# Antibody replacements against a DUF1707 domain-containing protein

The target is a DUF1707 domain-containing protein from Synechococcaceae cyanobacterium SM2_3_1.

Target sequence, whose residues appear without a prefix: MDIASVRAIVDRALADGKLTAAEHDEIEAAILADGVVTVEEMELLESIAEQVRQGQIELIGPDGRPV

Starting antibody Fv, with heavy (H:) and light (L:) chains each numbered sequentially: VH: QVQLQESGPGLVAPSQSLSITCTVSGFSLSSSSVNWVRQPPGKGLEWLGMISSDGITFYNSALKSRLSISKDNSKSQVFLKMNSLHTDDTARYYCARTYFFIIKYWGQGTTLTVSS VL: DIVLTQSPASLSASVGETVTITCRASGNVRSWLAWYQQKQGKSPQLLVYYAFVLVDGVPSRFSGSGSGTQYSLKINSLQPEDFGSYYCQHNYNFPYTFGGGTKLEIK

Nothing here was tested in the lab: the structures and all effects on binding are model predictions.

## L:A51I

The first candidate replaces L:Ala51 in CDR-L2, which has no consistent contact with the target. Carrying L:A51I, the binder is predicted to form a stronger interaction than the starting design, and it becomes the template.

L:Ile51 only grazes Arg53. Nearby, L:Ser31 gains hydrogen bonds to Glu46 and Arg53, while the backbones of L:Ser31 and L:Tyr50 lose theirs to Arg53. The larger, branched side chain may help mainly by adjusting how the neighboring loops meet this target helix.

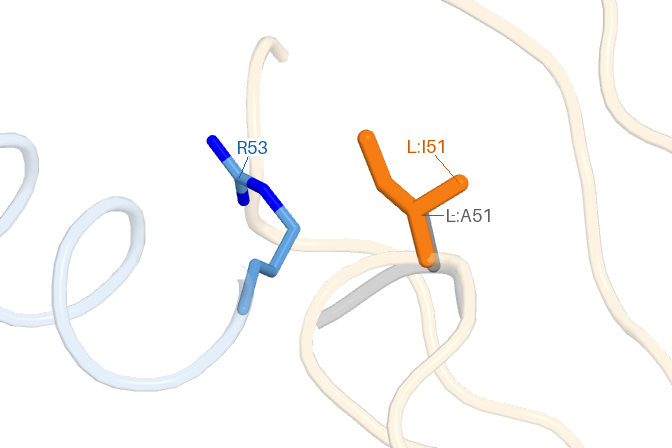
L:A51I beside Arg53, with the old side chain in gray, the new one in orange and target residues in blue. These views use one predicted model apiece and draw its polar contacts as dashes; only those that persist from model to model count as bonds in the text.

## H:Y99E

In CDR-H3, H:Tyr99 lies against Ala21, His24, Ile60, Gly61, Pro62 and Val67, and hydrogen-bonds to the Ile60 backbone. Predicted binding after H:Y99E is stronger, and the replacement joins the template.

Glutamate keeps only the His24 and Val67 contacts, but adds a hydrogen bond to His24. H:Ser31 eases away from Asp25. A carboxylate is a good partner for histidine, and that pairing is plausibly worth more than the ring's broad coverage.

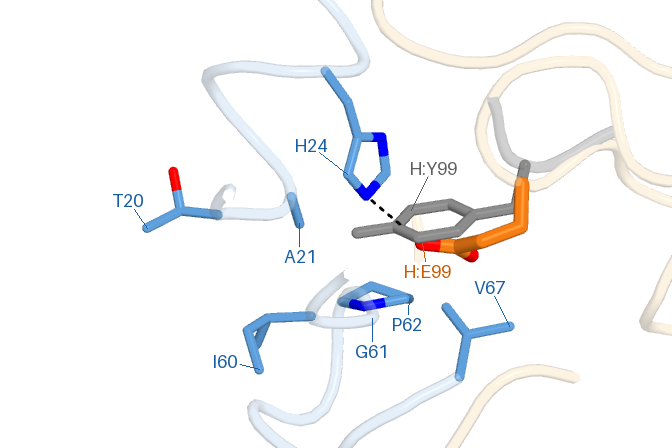
H:Y99E with Ala21, His24, Ile60, Pro62 and Val67.

## L:Y49K

The framework residue L:Tyr49 rests on Leu59 and Val67. With the template as the baseline, L:Y49K sharply lowers predicted affinity and is dropped.

Lysine hydrogen-bonds to the Val67 backbone but gives up the ring's packing. Other contacts shift too, with H:Lys104 leaving Val67 and L:Trp32 trading Met42 for Ala49. A flexible, charged side chain is probably a poor cover for this hydrophobic patch.

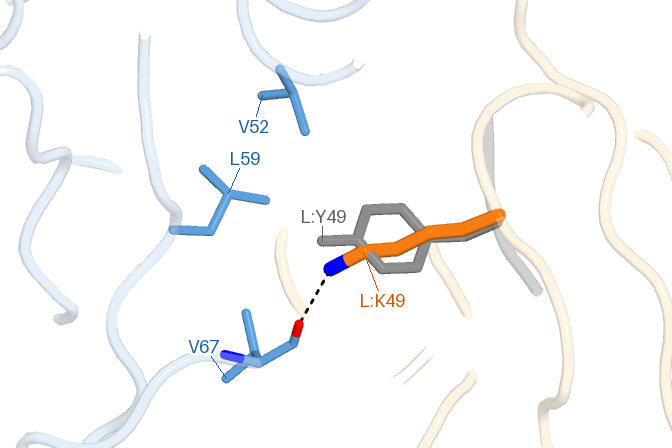
L:Y49K with Val52, Leu59 and Val67.

## H:S33A, H:F100L, H:Y105F and L:Y50F

H:Ser33 hydrogen-bonds to Glu28, as does the backbone of H:Phe100, whose ring sits among His24, Ile27, Leu45, Ile48 and Leu59. H:Tyr105 skims Pro62, and L:Tyr50 covers Ala49, Val52, Arg53 and Leu59. Carrying all four replacements, the binder forms a modelled interaction that roughly matches the template's, so the template stays.

H:Leu100 reaches only His24 and Ile27. However, H:Phe105 settles onto Pro62, L:Phe50 keeps the tyrosine's contacts, and Glu28 finds hydrogen bonds with H:Thr98 and the backbones of H:Ala33 and H:Phe101. Gains may be offsetting losses, though the individual effects cannot be separated.

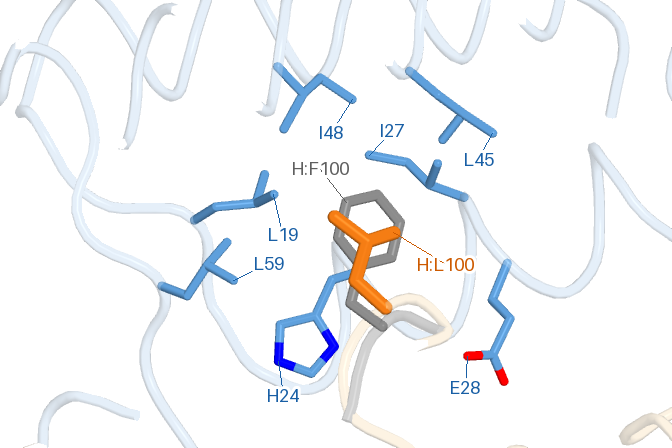
H:F100L with His24, Ile27, Leu45, Ile48 and Leu59.

## L:D56Y

L:Asp56 in CDR-L2 touches Pro66 and forms a backbone-to-backbone hydrogen bond with Val67. Computed binding after L:D56Y is about the same, and the template keeps aspartate.

Tyrosine makes the same contacts. The hydrogen bond needs only main-chain atoms, which may be why such different side chains serve equally well.

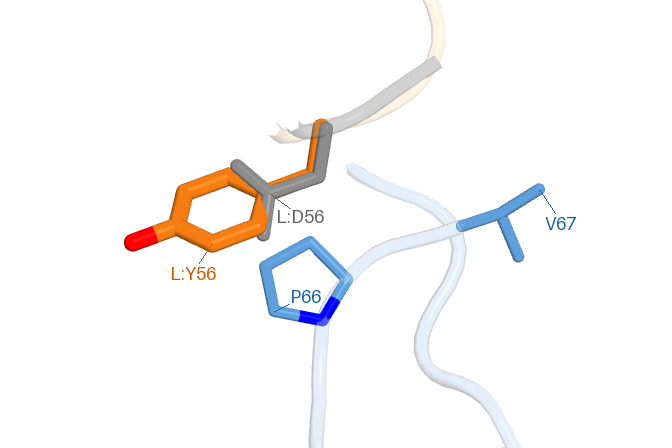
L:D56Y with Pro66 and Val67.

## H:I56V

H:Ile56 in CDR-H2 brushes Leu32, Ala33 and Gly35. Against the template, H:I56V keeps predicted affinity near baseline and is not adopted.

The slightly smaller valine rests against Ala33. This looks like an edge position where either branched hydrophobic residue will do.

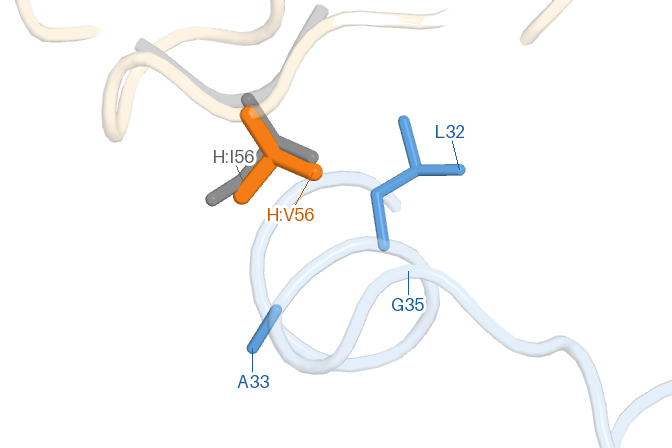
H:I56V with Leu32, Ala33 and Gly35.

## L:R30G

L:Arg30 in CDR-L1 forms salt bridges with Glu43 and Glu46 and lies along the latter. Carrying L:R30G, the binder is expected to interact about as strongly as the template, which is retained.

Glycine makes no lasting contact, and L:Trp32 also loses its packing against Glu46. The contacts do not explain why this costs so little, although salt bridges exposed to water often contribute less than their appearance suggests.

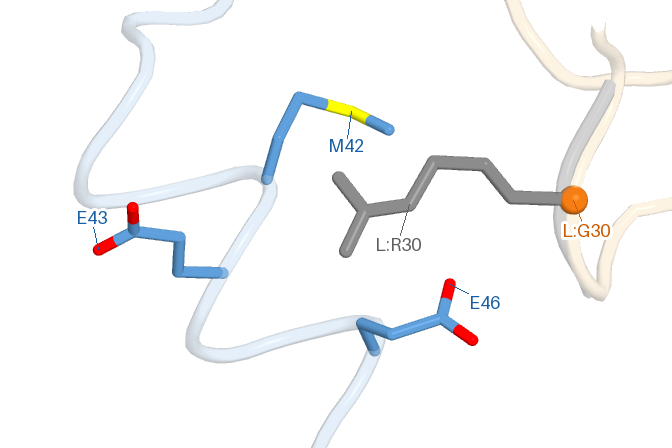
L:R30G with Met42, Glu43 and Glu46.

## H:F100H

This candidate changes only H:Phe100, the CDR-H3 ring surrounded by His24, Ile27, Leu45, Ile48 and Leu59. Predicted binding after H:F100H is far weaker, so phenylalanine stays.

Histidine hydrogen-bonds to His24 and the Ile60 backbone and still touches Leu59, but loses Ile27, Leu45 and Ile48. H:Glu99 also stops packing against His24. The earlier leucine lost reach too, without an overall penalty in its combination, so the likelier problem is putting a polar ring into a largely hydrophobic pocket.

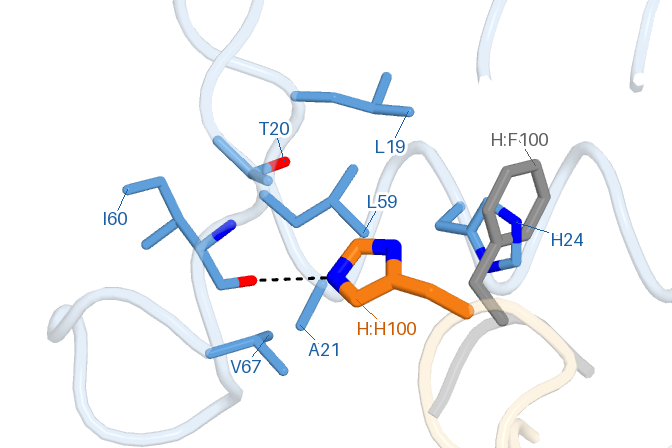
H:F100H with Leu19, His24, Leu59 and Ile60.

## L:S31Y

L:Ser31 in CDR-L1 hydrogen-bonds to Glu46 and Arg53. Relative to the template, L:S31Y leaves computed affinity about level and is not carried forward.

Tyrosine stretches across Glu46, Ala49, Glu50 and Arg53 and hydrogen-bonds to Glu50. In exchange, the serine's bonds disappear, L:Trp32 loses its hydrogen bond to Glu46, and L:Tyr92 leaves Met42. The extra surface seems only to repay what is lost.

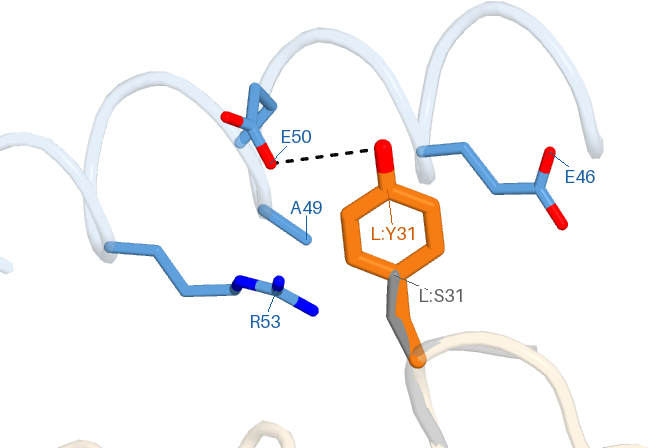
L:S31Y with Glu46, Ala49, Glu50 and Arg53.

## H:S33H, H:F100N, L:S31Y and L:Y92N

In the template, H:Ser33 bonds to Glu28, H:Phe100 fills the pocket around Ile27 and Ile48, L:Ser31 bonds to Glu46 and Arg53, and L:Tyr92 rests on Met42. Carrying these replacements, the binder is predicted to form a far weaker interaction, and the candidate is discarded.

Its position on the target is too uncertain to read contacts from. Polar asparagine in the H:Phe100 pocket is a reasonable suspect given the histidine result, while L:S31Y was neutral alone. Still, no single replacement can be assigned the loss.

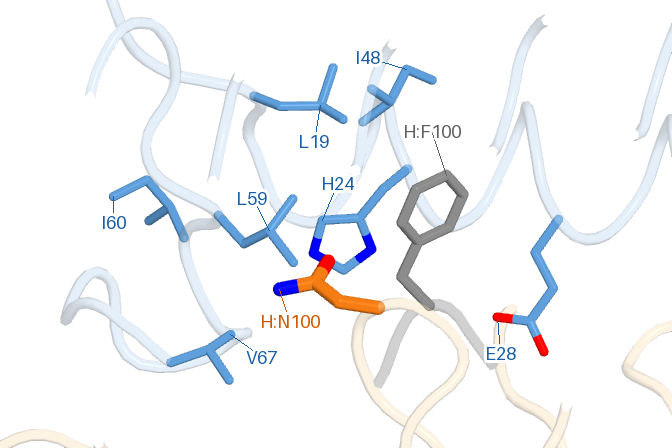
H:F100N, with the variant laid onto the earlier design's pose, near His24, Glu28, Ile48 and Leu59.

## H:D54G, H:F58Q, L:F52Y and L:V55F

H:Asp54 just reaches Ala29, and H:Phe58 covers Leu32 and Gly35. L:Phe52 leans on Arg53, while L:Val55 grazes Val67. Modelled binding after these replacements is weaker, and none is kept.

H:Gly54 makes no regular contact, and H:Gln58 trades packing for a hydrogen bond to the Gly35 backbone. L:Tyr52 stays on Arg53, which gains a bond to the L:Tyr50 backbone. L:Phe55 presses against Val67, but L:Asp56 loses its backbone bond there. Losing that bond or the ring over Leu32 could contribute, though neither change is isolated.

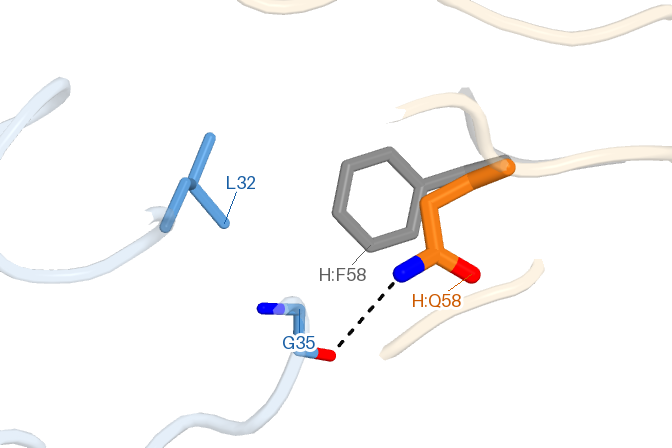
H:F58Q with Leu32 and Gly35.

## H:S32Y, H:F58Y, H:F101M and L:R30H

H:Ser32 lightly touches Asp25, H:Phe58 lies over Leu32 and Gly35, and L:Arg30 pairs with Glu43 and Glu46. H:Phe101 in CDR-H3 nestles against Glu28, Ile31, Leu32 and Leu45. With the template as the baseline, this set greatly lowers predicted affinity and is set aside.

No reliable binding arrangement emerges, so contacts cannot explain the result. Methionine might fill the H:Phe101 site less well than a rigid ring, or a bulky H:Tyr32 might crowd its surroundings, but both are conjecture.

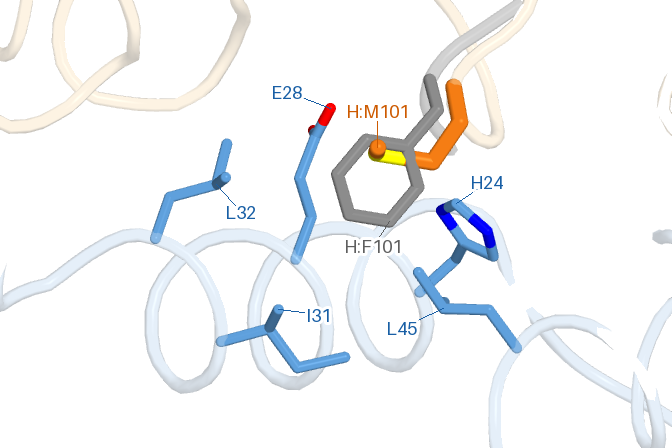
H:F101M with Glu28, Ile31, Leu32 and Leu45.

## H:E99F, H:F100Y, L:W32Y and L:F52Y

H:Glu99 hydrogen-bonds to His24, next to H:Phe100 in its pocket. L:Trp32 lies against Met42, Leu45 and Glu46 and hydrogen-bonds to the last, while L:Phe52 touches Arg53. Carrying this combination, the binder forms a far weaker computed interaction, and the template stands.

H:Phe99 turns toward the Ile60–Pro62 loop and loses His24. H:Tyr100 bonds to the Thr20 backbone and gives up Ile27, Leu45 and Ile48. Both new light-chain tyrosines keep much the same partners as before. The heavy-chain changes echo earlier lessons about His24 and polar groups in the pocket, although their share of the loss is unknown.

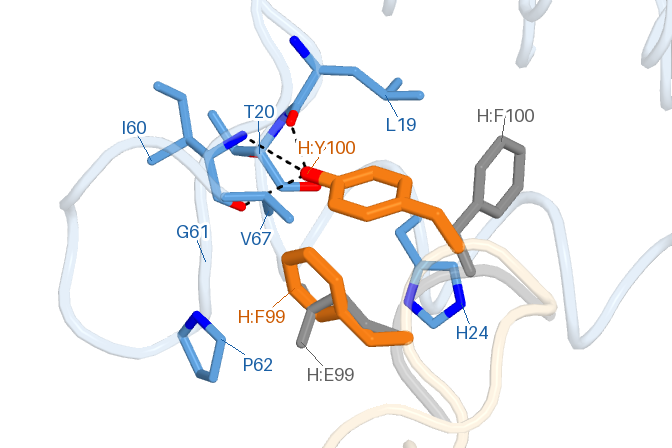
H:F100Y and H:E99F with Leu19, Thr20, His24, Ile60, Pro62 and Val67.

## H:S31A

H:Ser31 in CDR-H1 makes only glancing contact with Asp25. Expected binding after H:S31A is essentially the same, so serine stays.

Alanine touches Asp25 just as lightly, suggesting that the hydroxyl does little here.

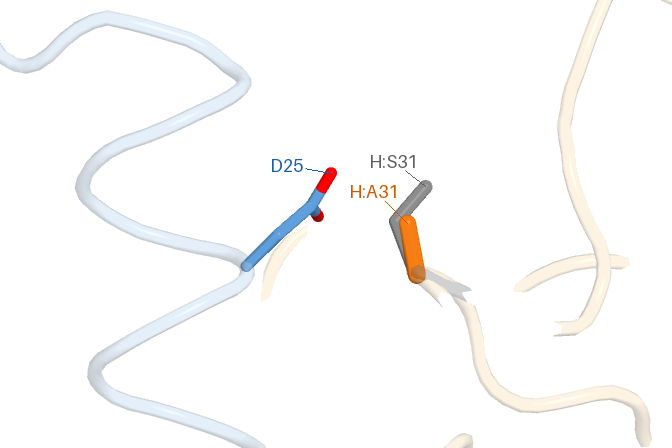
H:S31A beside Asp25.

## H:S31K, H:D54Q, L:F52D and L:D56Y

H:Ser31 and H:Asp54 skim Asp25 and Ala29, respectively. L:Phe52 rests on Arg53, and L:Asp56 touches Pro66 and bonds to the Val67 backbone. Compared with the template, these replacements raise predicted affinity, and all four are kept.

L:Asp52 forms a salt bridge with Arg53. L:Tyr56 retains the old contacts and adds Arg65, while H:Lys31 and H:Gln54 remain peripheral. L:Tyr49 gains a hydrogen bond to the Val67 backbone, and Arg53 swaps its bond with L:Ser31 for one with the L:Tyr50 backbone.

The salt bridge is an attractive explanation, and the heavy-chain changes also add net positive charge near an acidic helix. L:D56Y was neutral alone, and the gain can only be credited to the group.

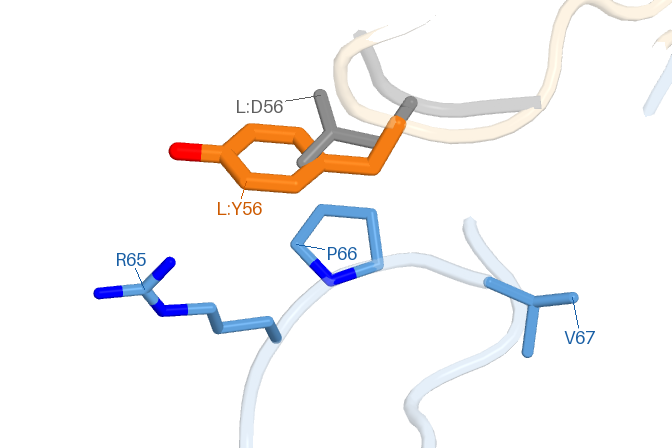
L:D56Y with Arg65, Pro66 and Val67.

## The resulting design

The best design overall carries H:S31K, H:D54Q, H:Y99E, L:A51I, L:F52D and L:D56Y. It is predicted to bind far more strongly than the starting antibody, with a confidently modelled interface.

Final sequence: VH: QVQLQESGPGLVAPSQSLSITCTVSGFSLSKSSVNWVRQPPGKGLEWLGMISSQGITFYNSALKSRLSISKDNSKSQVFLKMNSLHTDDTARYYCARTEFFIIKYWGQGTTLTVSS VL: DIVLTQSPASLSASVGETVTITCRASGNVRSWLAWYQQKQGKSPQLLVYYIDVLVYGVPSRFSGSGSGTQYSLKINSLQPEDFGSYYCQHNYNFPYTFGGGTKLEIK

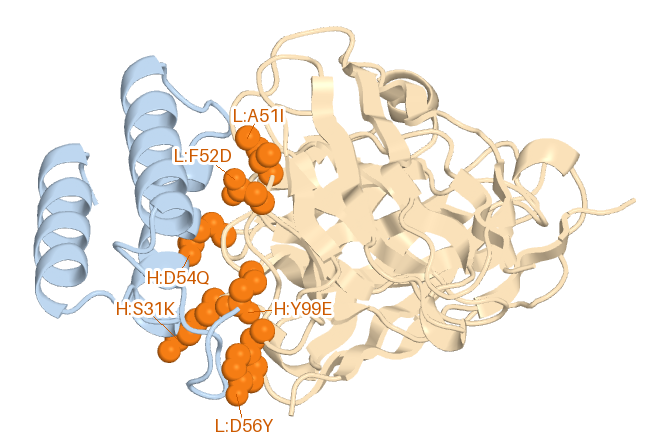
The whole final complex, with the target in pale blue, the binder in pale orange and side chains that differ from the start as orange spheres.

## What this target wants from a binder

The predictions favor a hydrophobic center. Phenylalanine at H:100 fills the pocket formed by Leu19, His24, Ile27, Leu45, Ile48 and Leu59, and L:Tyr49 covers Leu59 and Val67. H:Phe101, H:Phe58 and L:Trp32 add aromatic contacts around Leu32, Leu45 and Met42. Those rings were changed only in losing combinations, so the case for keeping each is less direct.

Around that center, the predictions favor well-placed polar partners. Glutamate at H:99 pairs with His24, despite lying near the like-charged Asp25, and aspartate at L:52 meets Arg53, though it was tested only in a group. Isoleucine is preferred over alanine at L:51, beside the same arginine. The edges look more forgiving, since the single replacements at H:31, H:56, L:30, L:31 and L:56 each changed little.

The main things to avoid, by these predictions, are a polar side chain at H:100 and lysine at L:49. At both sites, new hydrogen bonds did not make up for lost hydrophobic packing.